A phenylalanine on the last helix of the core-binding domain of Escherichia coli tyrosine recombinase XerC gave this site its landmark, an aromatic ring among valines, leucines and arginines. The binder was a 90-residue minibinder that laid its fourth helix across the site, with its first helix alongside. All structures and binding effects described here were predicted by computation, and none was measured.

Target sequence: TDLHTDVERYLRYLSVERQLSPITLLNYQRQLEAIINFASENGLQSWQQCDVTMVRNFAVRSRRKGLGAASLALRLSALRSFFDWLV

Starting binder: MTESERDFARRLSDRGAEYAGDPELERKLAEILRNLGRDPELQLDRLEDLADPVAARAADRGSPDLDAFASFIILAVTVFRRQRALARAQ

Predicted complex (target, then binder):
């Protein structure tokens, strides 16, 4: 499926079933948009194509763009929650 | 060991080497990855369990980079398990 479609469904799940605040949802959306952009630049059309190599490269790219290590840890944690939900 | 298992081990090993300040954790990680091809399910469980000690060390040392590695371990295991499940579903 489309990368954006899965993320939109996940954000709806967080809003409806987990009832996260709008500010928290916006933060999740911003973090997931970063990986969508990276995945799209690397030719992925579905999350089924995401492997550990892409995740490692995303982490390396994020640090090169200036994201601090603490911020990266939070972003990777958010991504783990998303991938857990996809299972 | 399959190609995907070898690639997974390489990605974890590369990141682990960047945070090689704890010989016990390094040795444990190396052992897990060395045996990945023989018993992938067991070694993935052990690897996932390693994330908590790594995070605790990060907190003790005030190291955001080590904390990021703990997060990477969990995410990498999650992604790899998903890849394996998709391959089995064919």
């Amino acid at each position: 499926t489309d990368l954006h479609t899965d993320v939109e469904r996940y954000l709806r799940y967080l809003s409806v079933e987990r009832q996260l605040s709008p500010i928290t949802l916006l933060n999740y959306q911003r973090q997931l948009e970063a990986i969508i952009n990276f995945a799209s630049e690397n030719g992925l059309q579905s999350w089924q194509q995401c492997d550990v190599t892409m995740v490692r490269n995303f982490a390396v790219r994020s640090r090169r763009k200036g994201l601090g290590a603490a911020s990266l840890a939070l972003r990777l944690s958010a991504l783990r929650s998303f991938f857990d939900w996809l299972v | 060991m399959t190609e995907s298992e070898r690639d997974f081990a390489r990605r974890l090993s590369d990141r682990g080497a960047e945070y090689a300040g704890d010989p016990e954790l390094e040795r444990k990680l190396a052992e897990i990855l060395r045996n990945l091809g023989r018993d992938p399910e067991l070694q993935l469980d052990r690897l996932e369990d390693l994330a908590d000690p790594v995070a605790a060390r990060a907190a003790d040392r005030g190291s955001p980079d080590l904390d990021a590695f703990a997060s990477f371990i969990i995410l990498a295991v999650t992604v790899f398990r998903r890849q394996r499940a998709l391959a089995r579903a064919q």

Each variant was made from the template, meaning the best design up to that point. Edited residues always belong to the binder.

The first variant was Leu12→Met/Ser71→Asp. Leu12 grazed target Val52, while Ser71 lay against target Ala73 and Leu76 and hydrogen-bonded to the Ala73 backbone. Predicted affinity fell sharply. No reliable complex emerged, so there were no contacts to explain the loss or assign it to either edit.

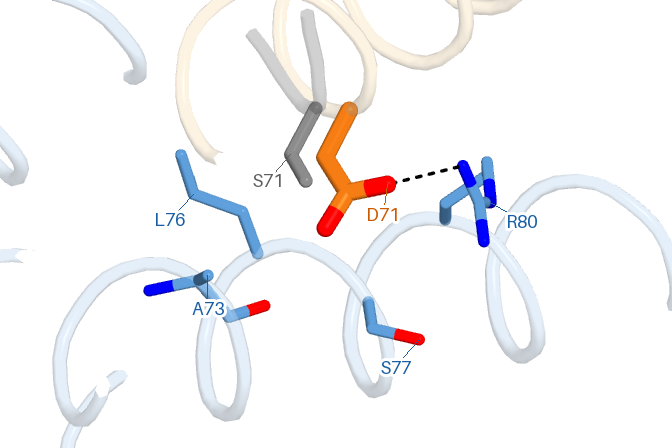
Ser71→Asp is shown with the old side chain gray, the new one orange, and target Ala73, Leu76, Ser77 and Arg80 blue. Dashes in these pictures mark polar contacts in a single prediction; the text counts only contacts that most of the models share.

Ile74→Arg changed a fourth-helix residue that rested on target Arg80. It was predicted to improve binding greatly, and the variant became the template. Arg74 still met Arg80 despite their like charges, while binder Glu48 gained a salt bridge to Arg80 and binder Asp7 a hydrogen bond to target Thr53. These indirect gains may have helped, since the arginine pairing alone did not explain the result.

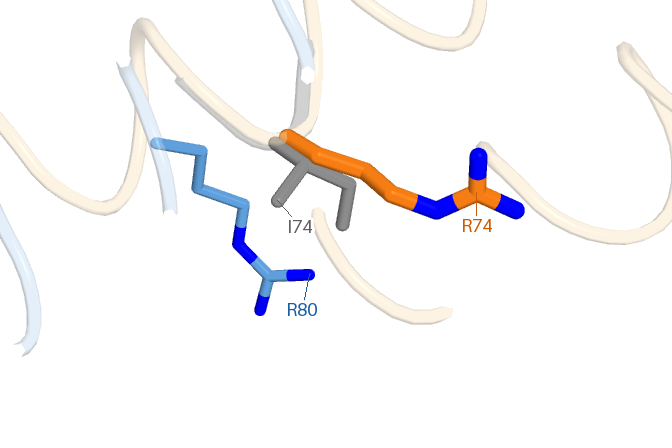
Ile74→Arg is shown beside target Arg80.

In Glu48→Pro/Leu75→Ile, the old glutamate supplied that salt bridge from the third helix, and the leucine sat among target Val55, Leu76, Leu79 and Arg80. Predicted affinity fell steeply. Pro48 made no lasting contact, and Ile75 no longer reached Leu76. A proline within a helix and a β-branched side chain in a snug pocket could each have been costly.

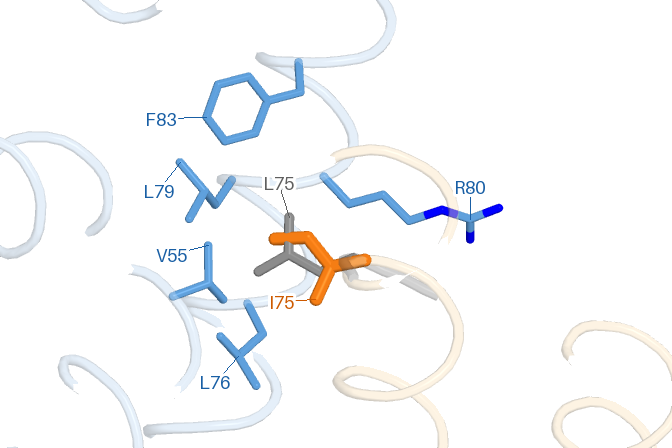
Leu75→Ile is shown among target Val55, Leu76, Leu79, Arg80 and Phe83.

Val79→Trp replaced a fourth-helix side chain touching target Asp51, Val52 and Phe83. The edit was predicted to impair binding severely. The binder could not be placed with confidence, which suggested that an indole was too large for the valine's space.

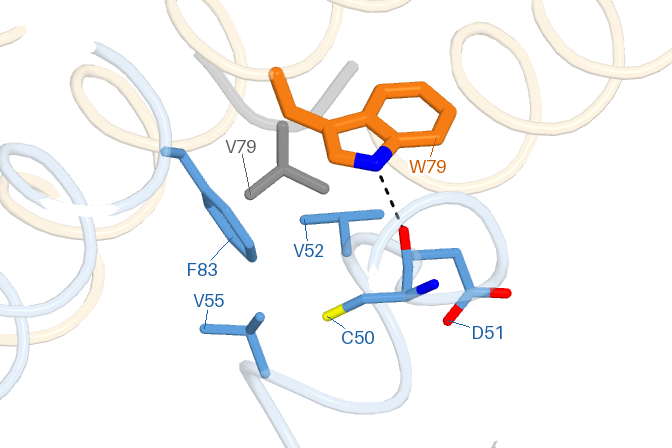
Val79→Trp is shown with target Cys50, Asp51, Val52, Val55 and Phe83.

Next came Tyr19→Gln/Thr78→Tyr. Tyr19 had no stable target contact, whereas Thr78 hydrogen-bonded to target Arg80 and also touched target Phe83 and Asp84. A large fall in predicted affinity followed. Gln19 stayed unengaged, and Tyr78 contacted only Phe83, bonding to its backbone. Losing the threonine's other partners may have mattered, though the edits were not separated.

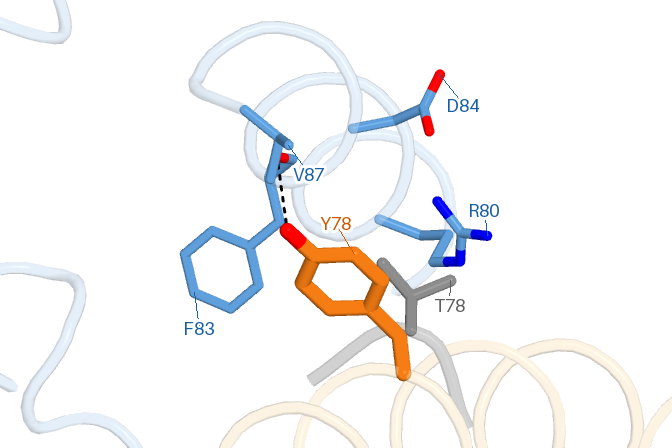
Thr78→Tyr is shown against target Arg80, Phe83, Asp84 and Val87.

Arg11→Asp/Pro53→Glu altered the first and third helices. Arg11 lay on target Val52, Thr53 and the like-charged Arg56, while Pro53 had no steady partner on the target. Predicted affinity rose, and both edits were carried forward. Asp11 kept those neighbours and added hydrogen bonds to the Thr53 side chain and backbone, although binder Glu48 lost its salt bridge. Relief of charge repulsion was a plausible cause, but Glu53, while not engaging the target, might also have steadied its helix.

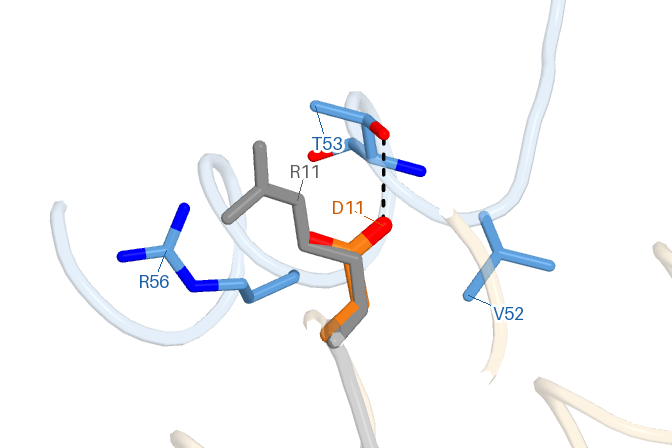
Arg11→Asp is shown beside target Val52, Thr53 and Arg56.

Gln83→Phe exchanged an amide that hydrogen-bonded to the backbone of target Gln48 and Cys50 and leaned on target Asp51. This was predicted to impair binding strongly. The new ring only skimmed those residues, so it probably gave up the bonds without gaining useful packing.

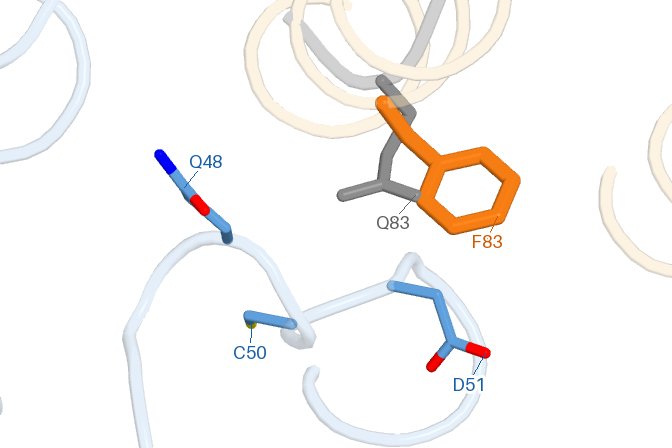
Gln83→Phe is shown near target Gln48, Cys50 and Asp51.

Phe8→Leu/Phe80→Leu changed two rings that both pressed on target Val52. Predicted affinity fell a long way. Both leucines still reached Val52, but binder Asp11 lost its hold on target Thr53. The smaller side chains may have let the first helix shift.

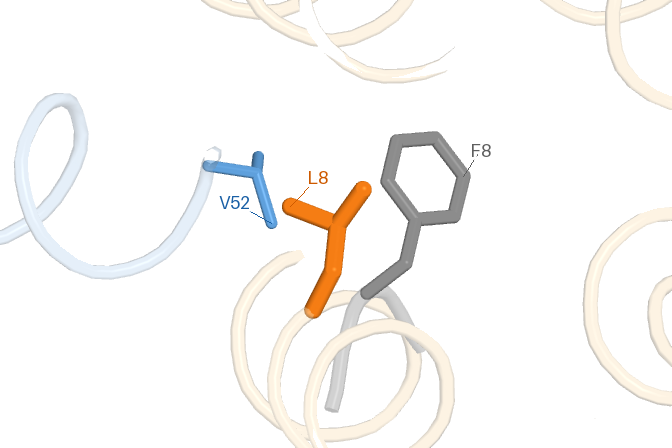
Phe8→Leu is shown against target Val52.

Thr78→Ser/Phe80→Leu paired the same edit beside target Val52 with one at the threonine touching target Arg80, Phe83 and Asp84. Together they were predicted to impair binding greatly. Ser78 hydrogen-bonded to Asp84 but lost the threonine's packing, Leu80 stayed on Val52, and binder Asp11 again left target Thr53. That repetition cast suspicion on Leu80, although it was never tested alone.

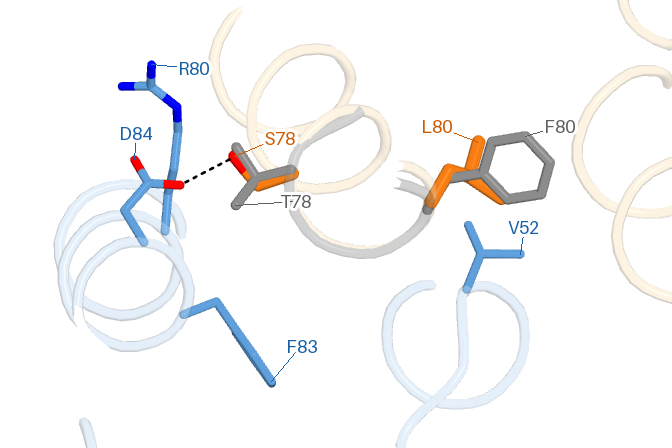
Thr78→Ser/Phe80→Leu is shown with target Val52, Arg80, Phe83 and Asp84.

Ala68→Tyr/Ser71→Trp lay early in the fourth helix, where Ala68 touched target Leu72 and Ala73, and Ser71 met target Ala73 and Leu76. Predicted affinity fell heavily. Tyr68 reached target Ala59, Ala69, Leu72 and Leu76, while Trp71 met target Ala73, Ser77 and Arg80 without the serine's backbone bond. The two large rings perhaps kept the helix from seating closely.

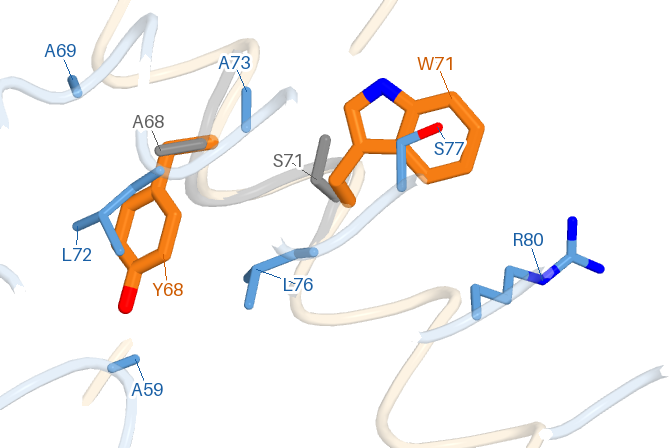
Ala68→Tyr/Ser71→Trp is shown among target Ala59, Ala69, Leu72, Ala73, Leu76, Ser77 and Arg80.

Phe72→Trp enlarged a ring lying on target Val55, Arg56 and Leu76. Predicted affinity was essentially unchanged, and the template was retained. Trp72 traded Leu76 for target Val52, and elsewhere a salt bridge to target Arg56 appeared as one to target Arg63 vanished. Gains and losses apparently balanced.

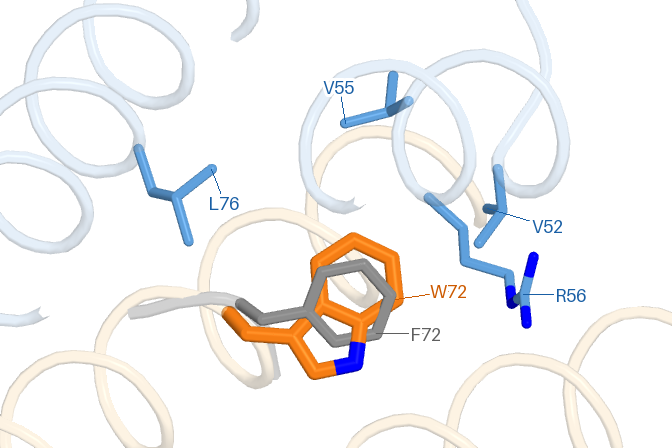
Phe72→Trp is shown with target Val52, Val55, Arg56 and Leu76.

Leu12→Tyr changed a first-helix residue that only brushed target Val52. It was predicted to impair binding severely. Tyr12 found no steady target contact, binder Asp11 lost its bond to the target Thr53 backbone, and binder Ala76 parted from Val52. Since both variants at position 12 fared badly, the leucine may have supported the binder's own fold.

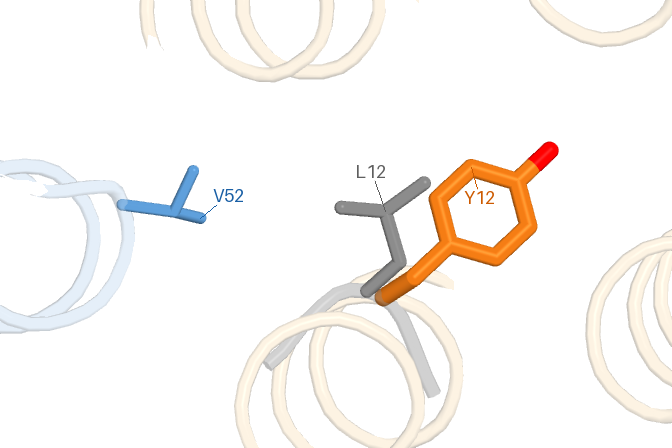
Leu12→Tyr is shown near target Val52.

In Arg15→Phe/Gln83→Met, the old arginine lay on target Arg56 and Val60, and the glutamine bonded to the backbone of target Gln48 and Cys50. The pair was predicted to improve binding and entered the template. Phe15 lightly touched target Arg56, Ala59, Leu72 and Leu76, while Met83 rested on target Asp51 without the glutamine's bonds. Binder Tyr19 and Thr78 gained hydrogen bonds to target Arg63 and Arg80, respectively. Removing a positive charge near Arg56 may have helped, and flexible methionine may have fitted where a rigid ring had not, but neither edit earned separate credit.

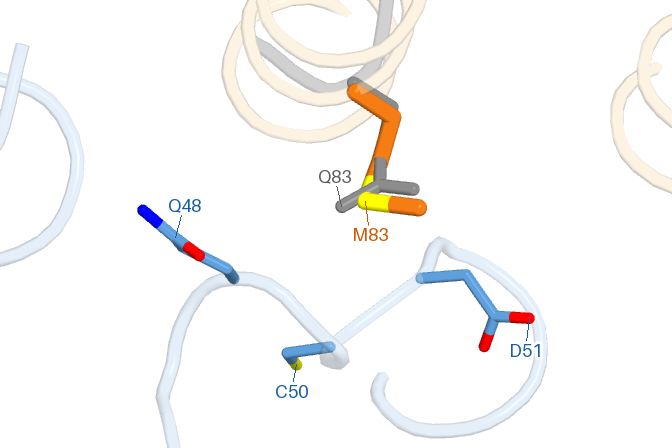
Gln83→Met is shown beside target Gln48, Cys50 and Asp51.

Phe15→Val/Leu86→Pro replaced that lightly engaged ring and a leucine resting on target Gln48. Predicted affinity fell. Val15 lay against target Arg56, but Pro86 had no lasting target contact. Proline may have frayed the end of the fourth helix, and valine may have filled less of the interface.

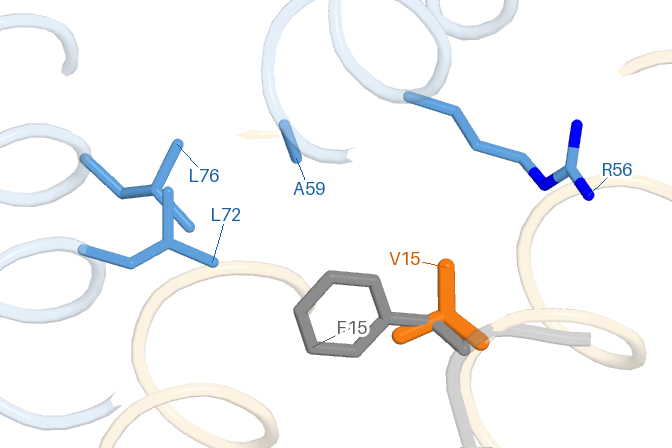
Phe15→Val is shown with target Arg56, Ala59, Leu72 and Leu76.

Asp14→Asn/Phe72→Val changed two neighbours of target Arg56, of which Phe72 also covered target Val55 and Leu76. The fall in predicted affinity was large. Asn14 scarcely reached Arg56, and Val72 kept only Leu76. Either the lost charge or the lost ring could have been responsible, judging from this variant alone.

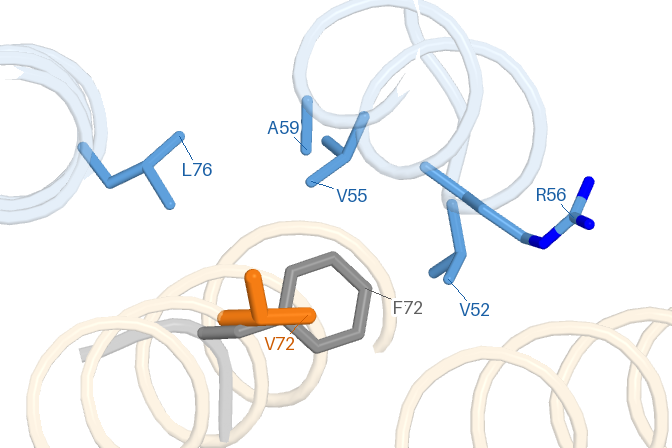
Phe72→Val is shown among target Val52, Val55, Arg56, Ala59 and Leu76.

Ser71→Glu replaced the serine that touched target Leu76 and bonded to the target Ala73 backbone. Predicted affinity held about level, and the edit was not kept. Glu71 lacked that bond but lay along target Ala73, Leu76 and Ser77. Neither the bond nor a neutral side chain therefore seemed essential here.

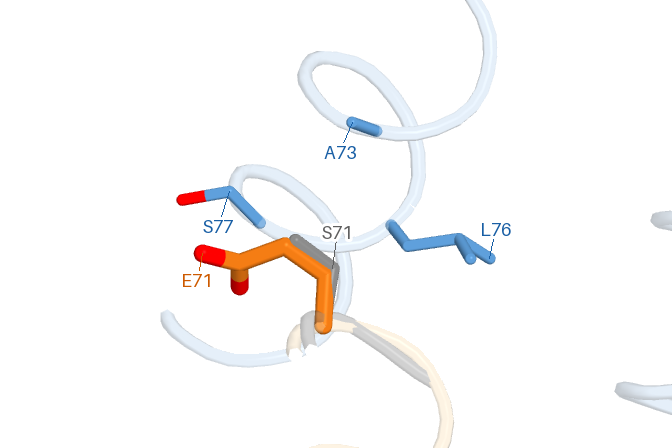
Ser71→Glu is shown against target Ala73, Leu76 and Ser77.

Leu75→Lys altered the residue nestled among target Val55, Leu76, Leu79 and Arg80. This edit was predicted to impair binding greatly. No dependable complex was obtained, probably because burying a positive charge in a hydrophobic pocket beside an arginine is costly.

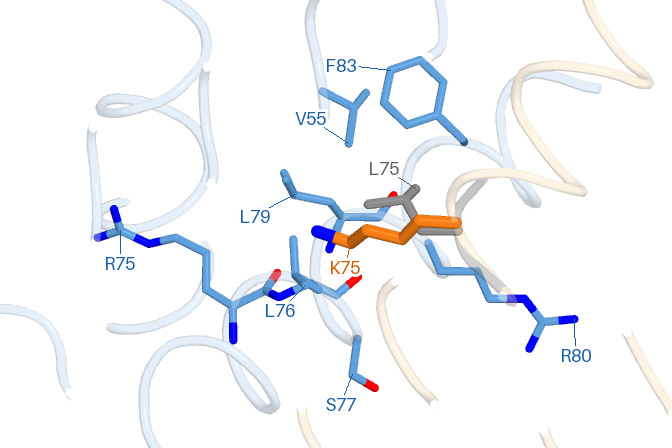
Leu75→Lys, laid onto the template's pose, is shown with target Val55, Leu76, Leu79, Arg80 and Phe83.

Asp14→Asn was also tried alone, at the first-helix position touching target Arg56. Predicted affinity hardly moved, and the template stood. Asn14 still lay on Arg56, so the charge seemed dispensable. This pointed to Phe72→Val as the main cause of the earlier pair's loss.

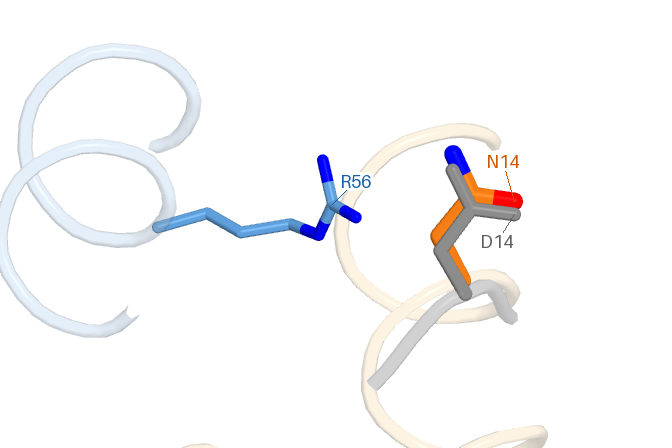
Asp14→Asn is shown beside target Arg56.

The best design overall carried Arg11→Asp/Arg15→Phe/Pro53→Glu/Ile74→Arg/Gln83→Met. Its predicted binding was far better than that of the starting binder, and its interface was modelled with confidence.

Final binder: MTESERDFARDLSDFGAEYAGDPELERKLAEILRNLGRDPELQLDRLEDLADEVAARAADRGSPDLDAFASFIRLAVTVFRRMRALARAQ

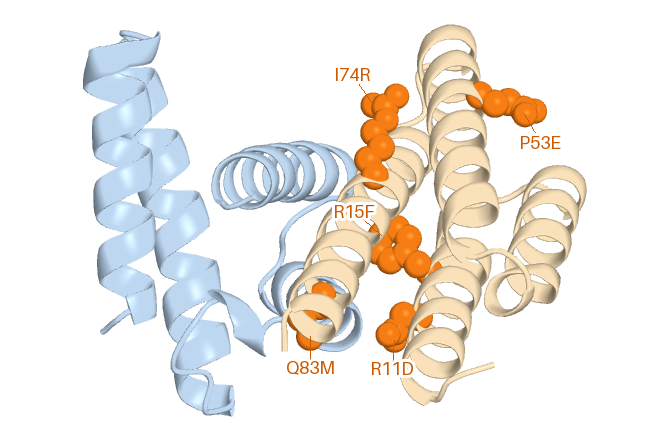
The whole final complex is shown with the target pale blue, the binder pale orange, and side chains that differ from the start as orange spheres.

The predictions favored a binder whose fourth helix carried closely fitted hydrophobic side chains: an aromatic ring at 72 over target Val55 and Arg56, leucine at 75 among target Val55, Leu76 and Leu79, and compact valine at 79 between target Val52 and Phe83. Around this core they favored arginine at 74, threonine at 78, and serine or glutamate at 71. Binder position 83 accommodated glutamine or, alongside Phe15, methionine.

On the binder's first helix, the predictions favored keeping Leu12 and, on the evidence of paired edits, keeping Phe8 together with Phe80 of the fourth helix and replacing the arginines facing target Arg56 with Asp11 and Phe15. They argued against lysine at 75, a small side chain at 72, and large rings at 12, 79 or 83. Less certainly, because those edits came in pairs, they also disfavored rings at 68, 71 and 78 and new prolines within helices.